Designing a minibinder against the exodeoxyribonuclease 7 small subunit

A tyrosine sits amid leucines and isoleucines on the helical face of this target, with charged residues toward the edges. The protein is the exodeoxyribonuclease 7 small subunit from the Bacteroidota/Chlorobiota group, and the binder has 93 residues. All structures and binding effects here are computed, not measured.

Target: MAKRRSSKKGTFEESYTKLEEIVQNLENESESISISDLIENYKEGLMLLKICRTKLKEAELQITKIKNDDE

Starting binder: MSKKKKKKKKKIKKLLLIGISEYAEDLPEEAGDLIIELAEIAIEIIDDDDPEAKIEEFLEYAEEALEEHKKNSSSYFLIEITFLYRMIRIILQ

Folding the sequences together gives this model.
């Protein structure tokens, strides 16, 4: 039951990995994908993209706080 | 594929492209403007009488524009720009 400690912070990395997976699947099946599946993957992709954006912004804010504290 | 089904598919694809354009309005101006431009061109291609020839021209233009933008940016906006462009490309095909 040993687990890597970093797996829990993976909302960004987990979201990014899911995002890439969605896009690769769509690219591989672009000729055969149903419009319903396209819509579902599109919506999930945009949601995941927003999550990635939010997590990157949170990391940026933490870096700014560290710089300010070094004074 | 029936005419009715093809017309419905094109309409849905245009709605998805409009959604990408709306998403891009929340991005910083440089990144957002690029995606908005690409999405608007893609919408026009879907309505064109001969879209396949225009898709090839669009992809060449878009790839060059993306490469130029990558030279000027190293932020998380590259992730969003790359993903949004790839979705536009998927929707067009």
């Amino acid at each position: 039951m040993a687990k890597r400690r970093s797996s829990k912070k993976g909302t960004f990395e987990e979201s990014y990995t899911k995002l890439e997976e969605i896009v690769q699947n769509l690219e591989n099946e672009s000729e055969s994908i149903s419009i319903s599946d396209l819509i579902e993957n599109y919506k999930e992709g945009l949601m995941l993209l927003k999550i990635c954006r939010t997590k990157l912004k949170e990391a940026e804010l933490q870096i700014t706080k560290i710089k300010n504290d070094d004074e | 594929m029936s005419k009715k089904k093809k017309k419905k598919k094109k309409k849905i694809k245009k709605l998805l492209l409009i959604g990408i354009s709306e998403y891009a309005e929340d991005l910083p101006e440089e990144a957002g403007d690029l995606i908005i431009e690409l999405a608007e061109i893609a919408i026009e291609i879907i309505d064109d009488d001969d879209p396949e020839a225009k898709i090839e021209e669009f992809l060449e233009y878009a790839e060059e524009a993306l490469e130029e933008h990558k030279k000027n940016s190293s932020s998380y906006f590259l992730i969003e720009i790359t993903f949004l462009y790839r979705m536009i490309r998927i929707i067009l095909q």

Each round makes replacements in the binder and compares the result with the reference, the best design so far.

1. G19P, F83L and R86N. Binder G19 grazes target Y42, F83 lies against target L19, V23, G45 and L49, and R86 touches target V23 and forms salt bridges with E20 and E27. Relative to the reference, the predicted interaction is much weaker. No reliable complex emerges. A helical proline, a lost ring and a lost charge could each contribute.

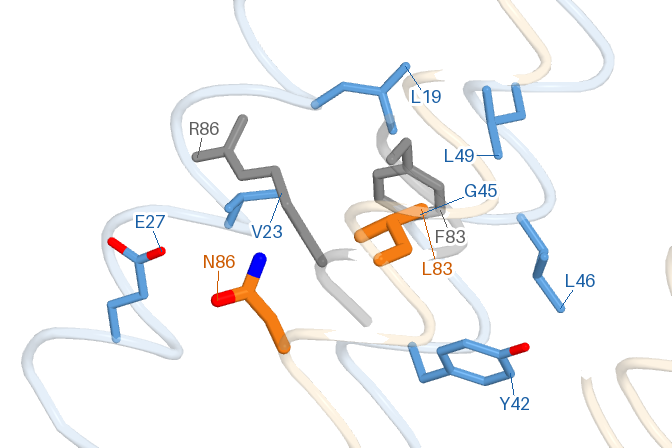
F83L and R86N near target V23, E27 and L49, with old side chains gray, new ones orange and target residues blue. Dashes in these pictures mark polar contacts in a single prediction; a bond that most other predictions lack is treated as absent in the text.

2. I12R, Y76D and I90E. I12 touches target I35 and I39, Y76 target R53 and L56, and I90 target L26 and E27. When evaluated, the set greatly hurts predicted binding. The binder's placement becomes uncertain, perhaps partly because E90 would put an acid beside target E27.

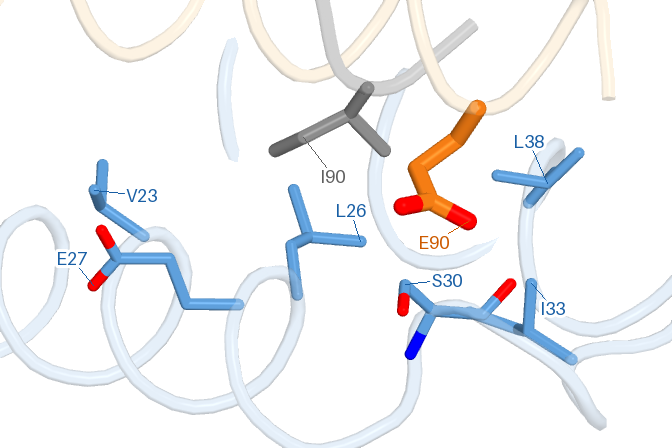
I90E near target L26 and E27.

3. L16K, I20L and R86A. L16 meets target L38 and Y42, I20 also meets Y42, and both have backbone hydrogen bonds to it. R86 pairs with the target glutamates. Bottom line: far poorer predicted binding. The model cannot settle on a pose. Lysine probably suits the nonpolar patch badly, and alanine cannot form salt bridges.

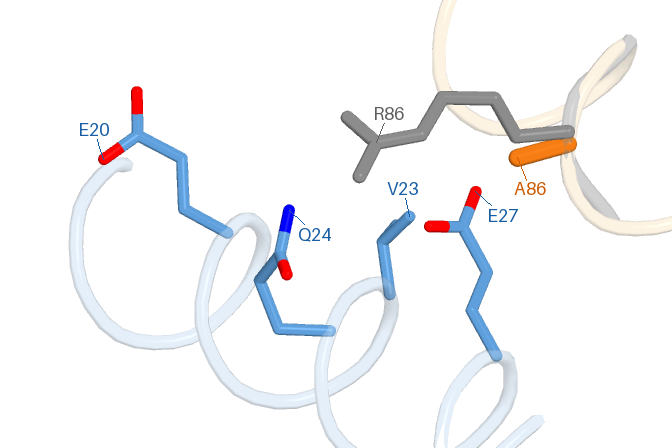
R86A near target E20, V23 and E27.

4. E80M, L84Y and R86P. E80 touches target L49 and R53, L84 touches L49, and R86 bridges target E20 and E27. The predicted consequence is severely weakened binding. No dependable arrangement is found. Proline removes a charge and likely disrupts the binder's fourth helix.

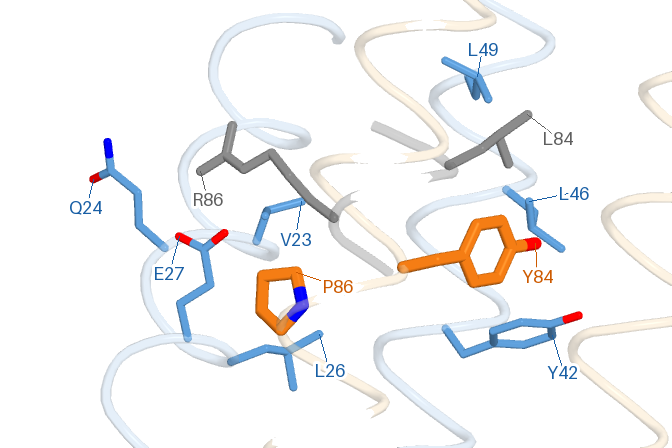
R86P and L84Y, overlaid on the reference pose, near target E27, Y42 and L49.

5. I12M, L16V and E80M. The original residues touch target I35 and I39, L38 and Y42, and L49 and R53, respectively. These replacements make the modelled interaction much weaker than the reference's. The pose is unresolved. Valine's shorter reach and the loss of an acid near target R53 are possible causes.

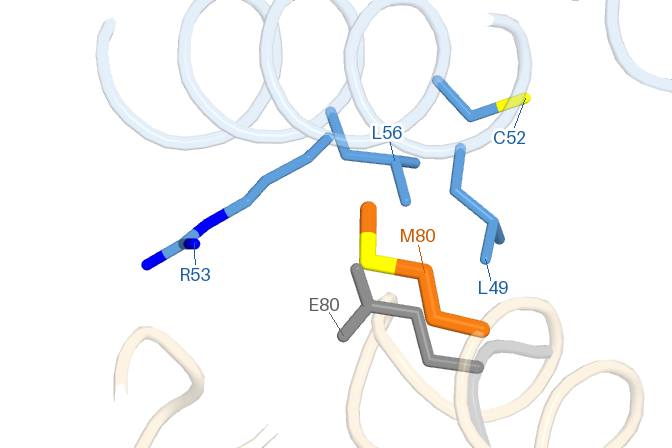
E80M near target L49 and R53.

6. K9R, A62G and Y76E. K9 rests against target I35, A62 has no lasting target contact, and loop residue Y76 touches target R53 and L56. On evaluation, the set helps predicted binding, and all three replacements enter the reference. R9 keeps target I35 and hydrogen-bonds to the backbone of I33, while E76 has a backbone hydrogen bond with target R53. G62 stays off the interface. The added polar contacts may explain the gain, though no replacement is tested alone.

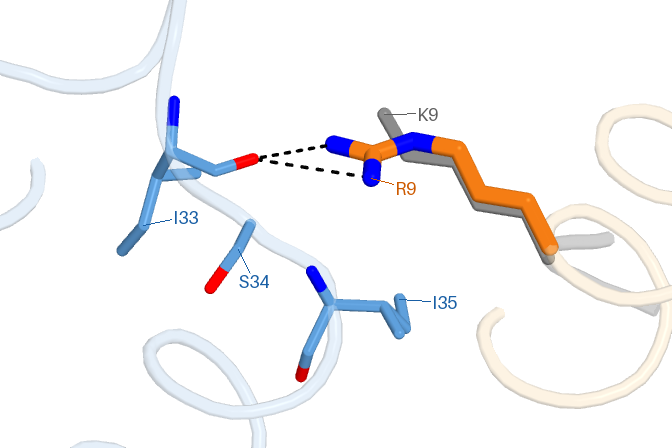
K9R near target I33, S34 and I35.

7. I20L, I79P and I91V. I20 and I91 touch target Y42, and I79 touches target F12 and Y16. The bottom line is much poorer computed binding. L20 keeps its contacts and adds target L46, but P79 loses F12 and V91 loses steady contact. Near target R53, binder L27 gains contact and F77 loses it. Proline and the shorter valine seem the likelier culprits.

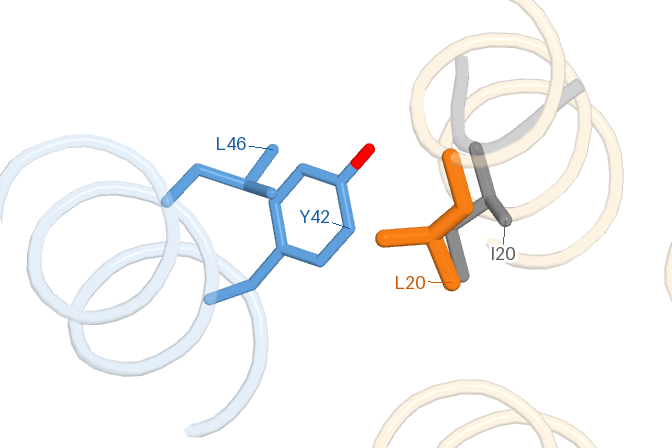
I20L near target Y42 and L46.

8. G19A, Y23P and R89K. G19 skims target Y42, Y23 covers target L46, L49 and K50, and R89 forms a salt bridge with target E27. As a consequence, predicted binding weakens sharply. A19 still only skims, P23 keeps just L46, and K89 loses the bridge despite its charge. The backbone bonds to target Y42 also go, suggesting that proline disturbs the first helix.

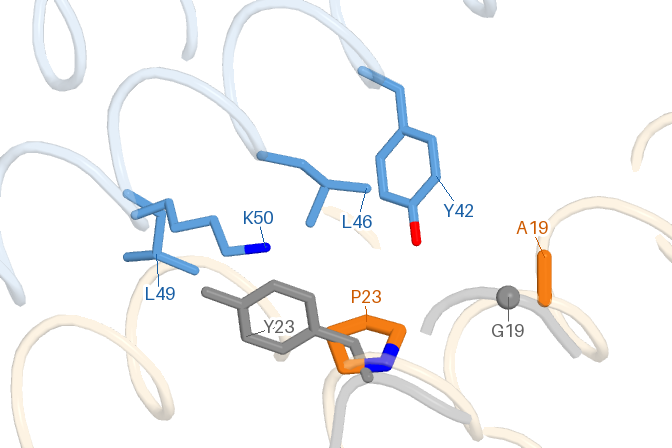
Y23P and G19A near target Y42, L46 and L49.

9. I12L, E76L and I90L. I12 touches target I35 and I39, E76 has its backbone bond with target R53, and I90 meets target L26 and E27. Against the reference, the predicted interaction is far weaker. There is no trustworthy pose to explain why. Leucine's different branching or the lost charge at 76 might matter.

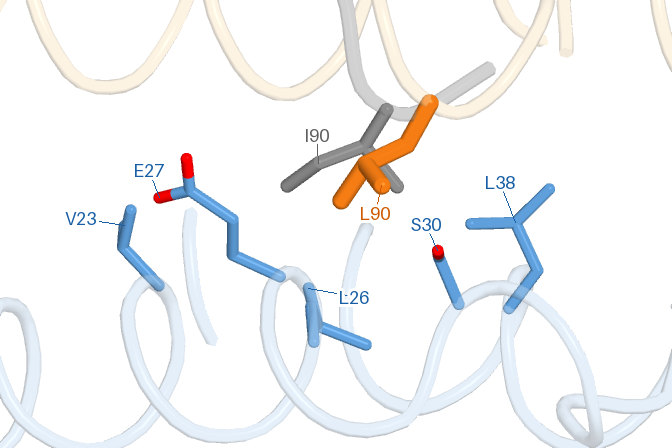
I90L near target L26 and E27.

10. R9Y, I12M and I90T. R9 bonds to the backbone of target I33 and touches I35, I12 contacts target I35 and I39, and I90 contacts target L26 and E27. Evaluation predicts that this hurts binding badly. M12 keeps its partners, but Y9 loses the hydrogen bond and T90 only brushes L26. Threonine is probably too small and polar to cover that leucine.

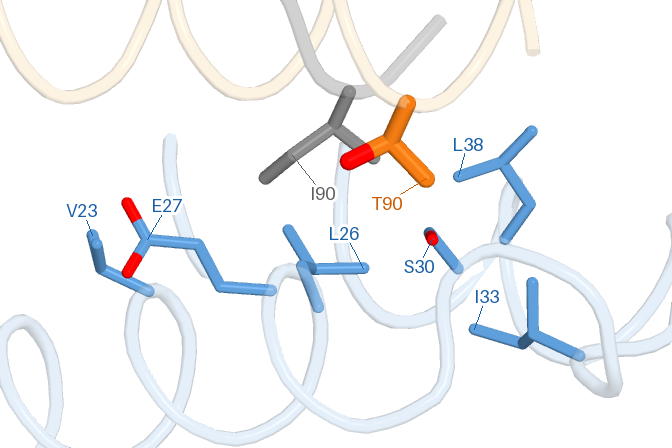
I90T near target L26 and E27.

11. E80W, F83R and M87I. In the reference, E80 touches target L49 and forms a salt bridge with R53, F83 fills the patch around target G45, and M87 meets target L26 and Y42. Bottom line: a large drop in predicted binding. No credible complex forms. Burying arginine among nonpolar residues is likely costly, and tryptophan cannot replace the salt bridge.

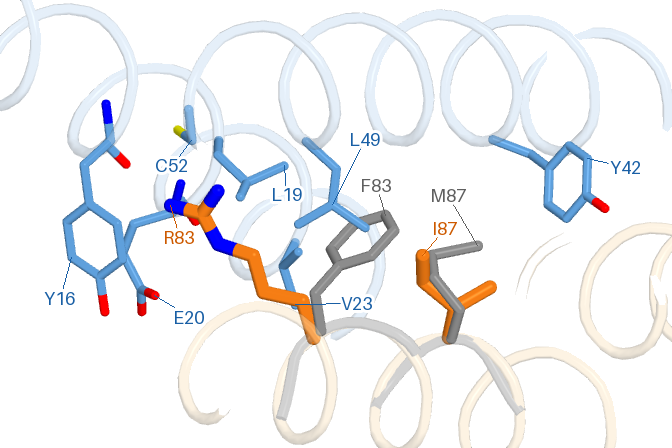
F83R and M87I, overlaid on the reference pose, near target L19, V23, Y42 and L49.

12. I20V, Y23A and Q93H. I20 contacts target Y42, Y23 spans target L46, L49 and K50, and Q93 grazes target S30. The expected consequence is greatly weakened binding. V20 and H93 keep the old contacts, whereas A23 hardly reaches L46. That points toward the missing tyrosine ring.

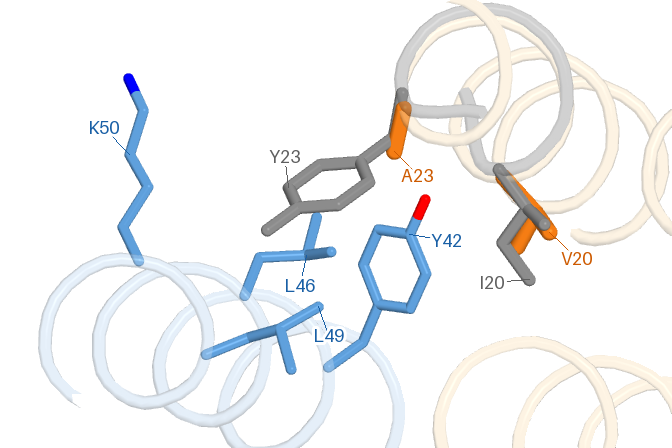
Y23A and I20V near target Y42, L46 and L49.

13. I12A, L16V and Y23H. I12 lies against target I35 and I39, L16 against target L38 and Y42, and Y23 against target L46, L49 and K50. Relative to the reference, the modelled interaction is weaker. A12 keeps only I35, V16 shifts to I39, and H23 keeps only L46. Binder L84 and I91 also lose contacts, so the smaller side chains probably cover this face less well.

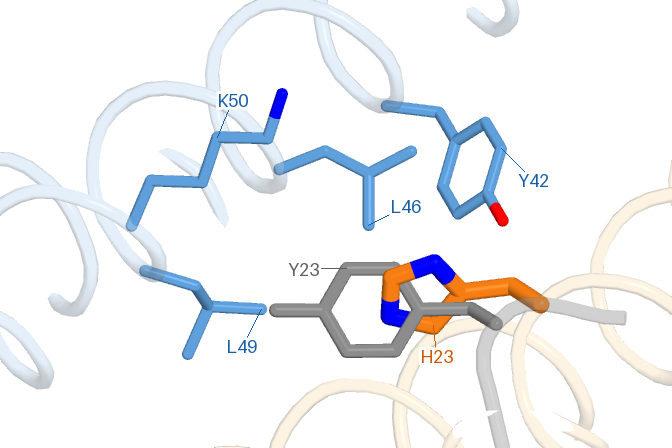
Y23H near target L46, L49 and K50.

14. I12N, N72R and I79M. I12 touches target I35 and I39, N72 has no persistent target contact, and I79 touches target F12 and Y16. Evaluated together, they help predicted binding and are all carried forward. N12 keeps only I35, and R72 remains off the interface. M79 gives up F12 but reaches target Y16, L49, C52 and R53, while binder F83 adds target Y42 and L46. Flexible methionine may fit between the target helices better, though its effect is not isolated. The backbone bonds to target Y42 disappear, so they seem dispensable.

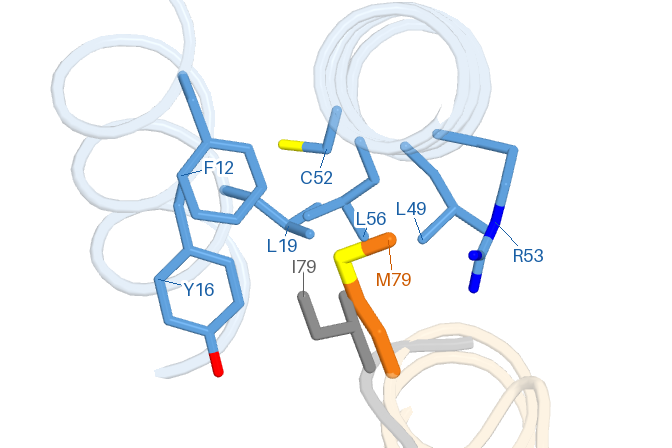
I79M near target Y16, L49, C52 and R53.

15. E80K, F83H and R86N. E80 pairs with target R53, F83 contacts target L19, V23, Y42, G45, L46 and L49, and R86 pairs with target E20 and E27. The bottom line is far poorer predicted binding. The binder finds no definite position. Lysine would face a like charge, histidine brings polarity into a greasy patch, and asparagine removes a charge.

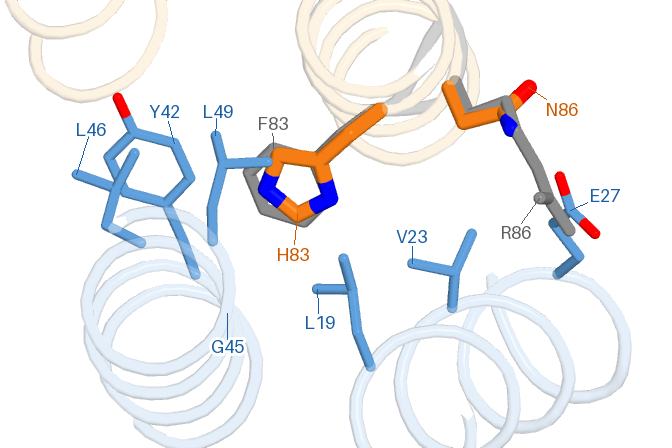
F83H and R86N, overlaid on the reference pose, near target V23, E27 and L49.

16. F77L, E80G and F83Y. F77 leans on target R53, E80 touches target L49 and bridges to R53, and F83 occupies the central patch. The computed consequence is weakened binding. Y83 keeps the ring's contacts and hydrogen-bonds to the backbone of target Y42. However, L77, G80 and M79 all lack contact with target R53. Binder E76 and Y23 form new bonds to that arginine, apparently without making up the loss.

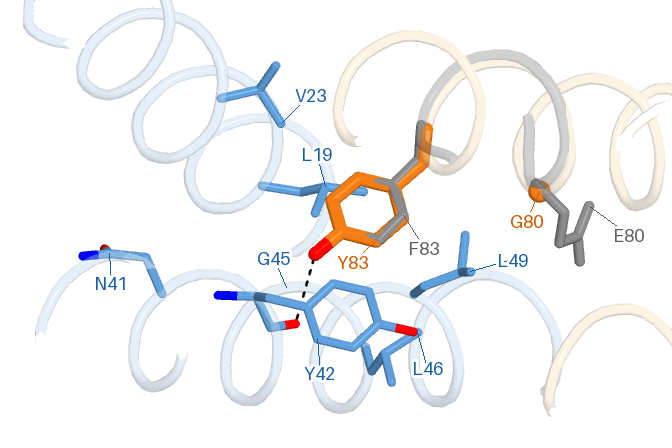
F83Y and E80G near target Y42, G45 and L49.

17. M79Q, F83T and R86I. M79 reaches target Y16, L49, C52 and R53, F83 sits over target G45, and R86 bridges the target glutamates. Compared with the reference, the predicted interaction is much weaker. Docking is uncertain, plausibly because polar residues now face the nonpolar patch while isoleucine faces the acids.

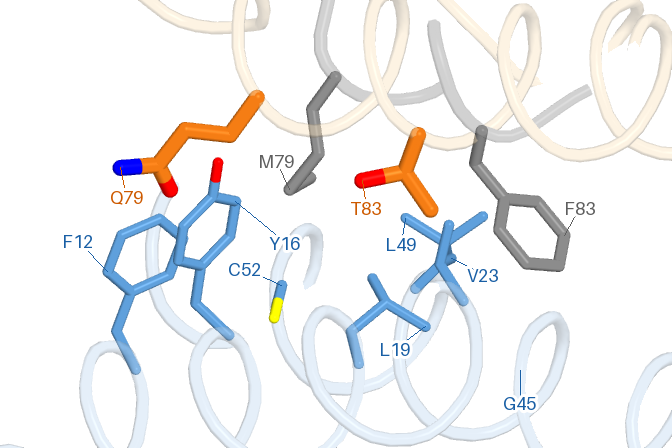
F83T and M79Q near target Y16, L19 and L49.

18. L16F, Y23K and F83V. L16 touches target L38, I39 and Y42, Y23 touches target L46 and L49, and F83 spans the center. Evaluation shows the set hurting predicted binding heavily. F16 gains a backbone bond to Y42 but loses L38, K23 makes no steady contact, and V83 retains only L19 and L49. Losing both central rings probably outweighs the small gains nearby.

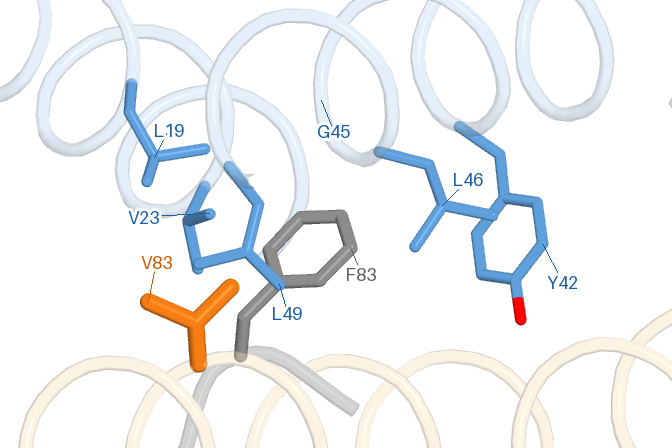
F83V near target L19, G45 and L49.

The best design is the one from round 14, carrying K9R, I12N, A62G, N72R, Y76E and I79M. It is predicted to bind far better than the start, with a confidently modelled interface.

Final binder: MSKKKKKKRKKNKKLLLIGISEYAEDLPEEAGDLIIELAEIAIEIIDDDDPEAKIEEFLEYGEEALEEHKKRSSSEFLMEITFLYRMIRIILQ

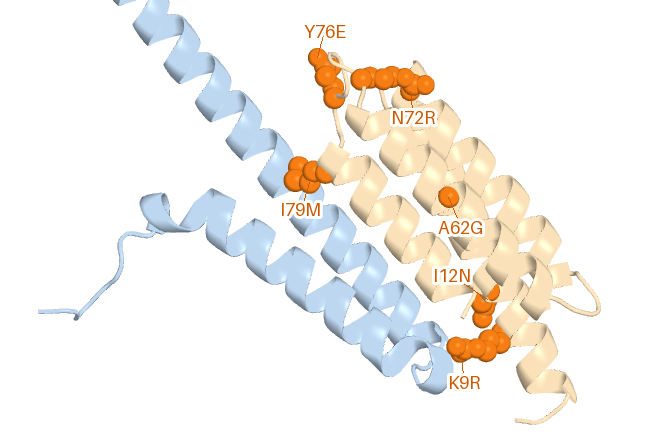
The final complex, with the target pale blue, the binder pale orange and changed side chains as orange spheres.

Replacements always come in groups, so preferences at single positions are inferences. The predictions favor phenylalanine at binder position 83, where target G45 leaves room for a ring, and tyrosine at 23 over target L46 and L49. Around them they favor nonpolar L16, I20, M79, M87 and I90. At the edges, they favor R86 and R89 facing the target's E20 and E27 patch, E80 and F77 beside target R53, and R9 reaching the backbone of target I33. Position 12 can accept polar asparagine. They disfavor sets that put prolines in the interface helices, shrink or charge the central rings, or remove the arginine at 86.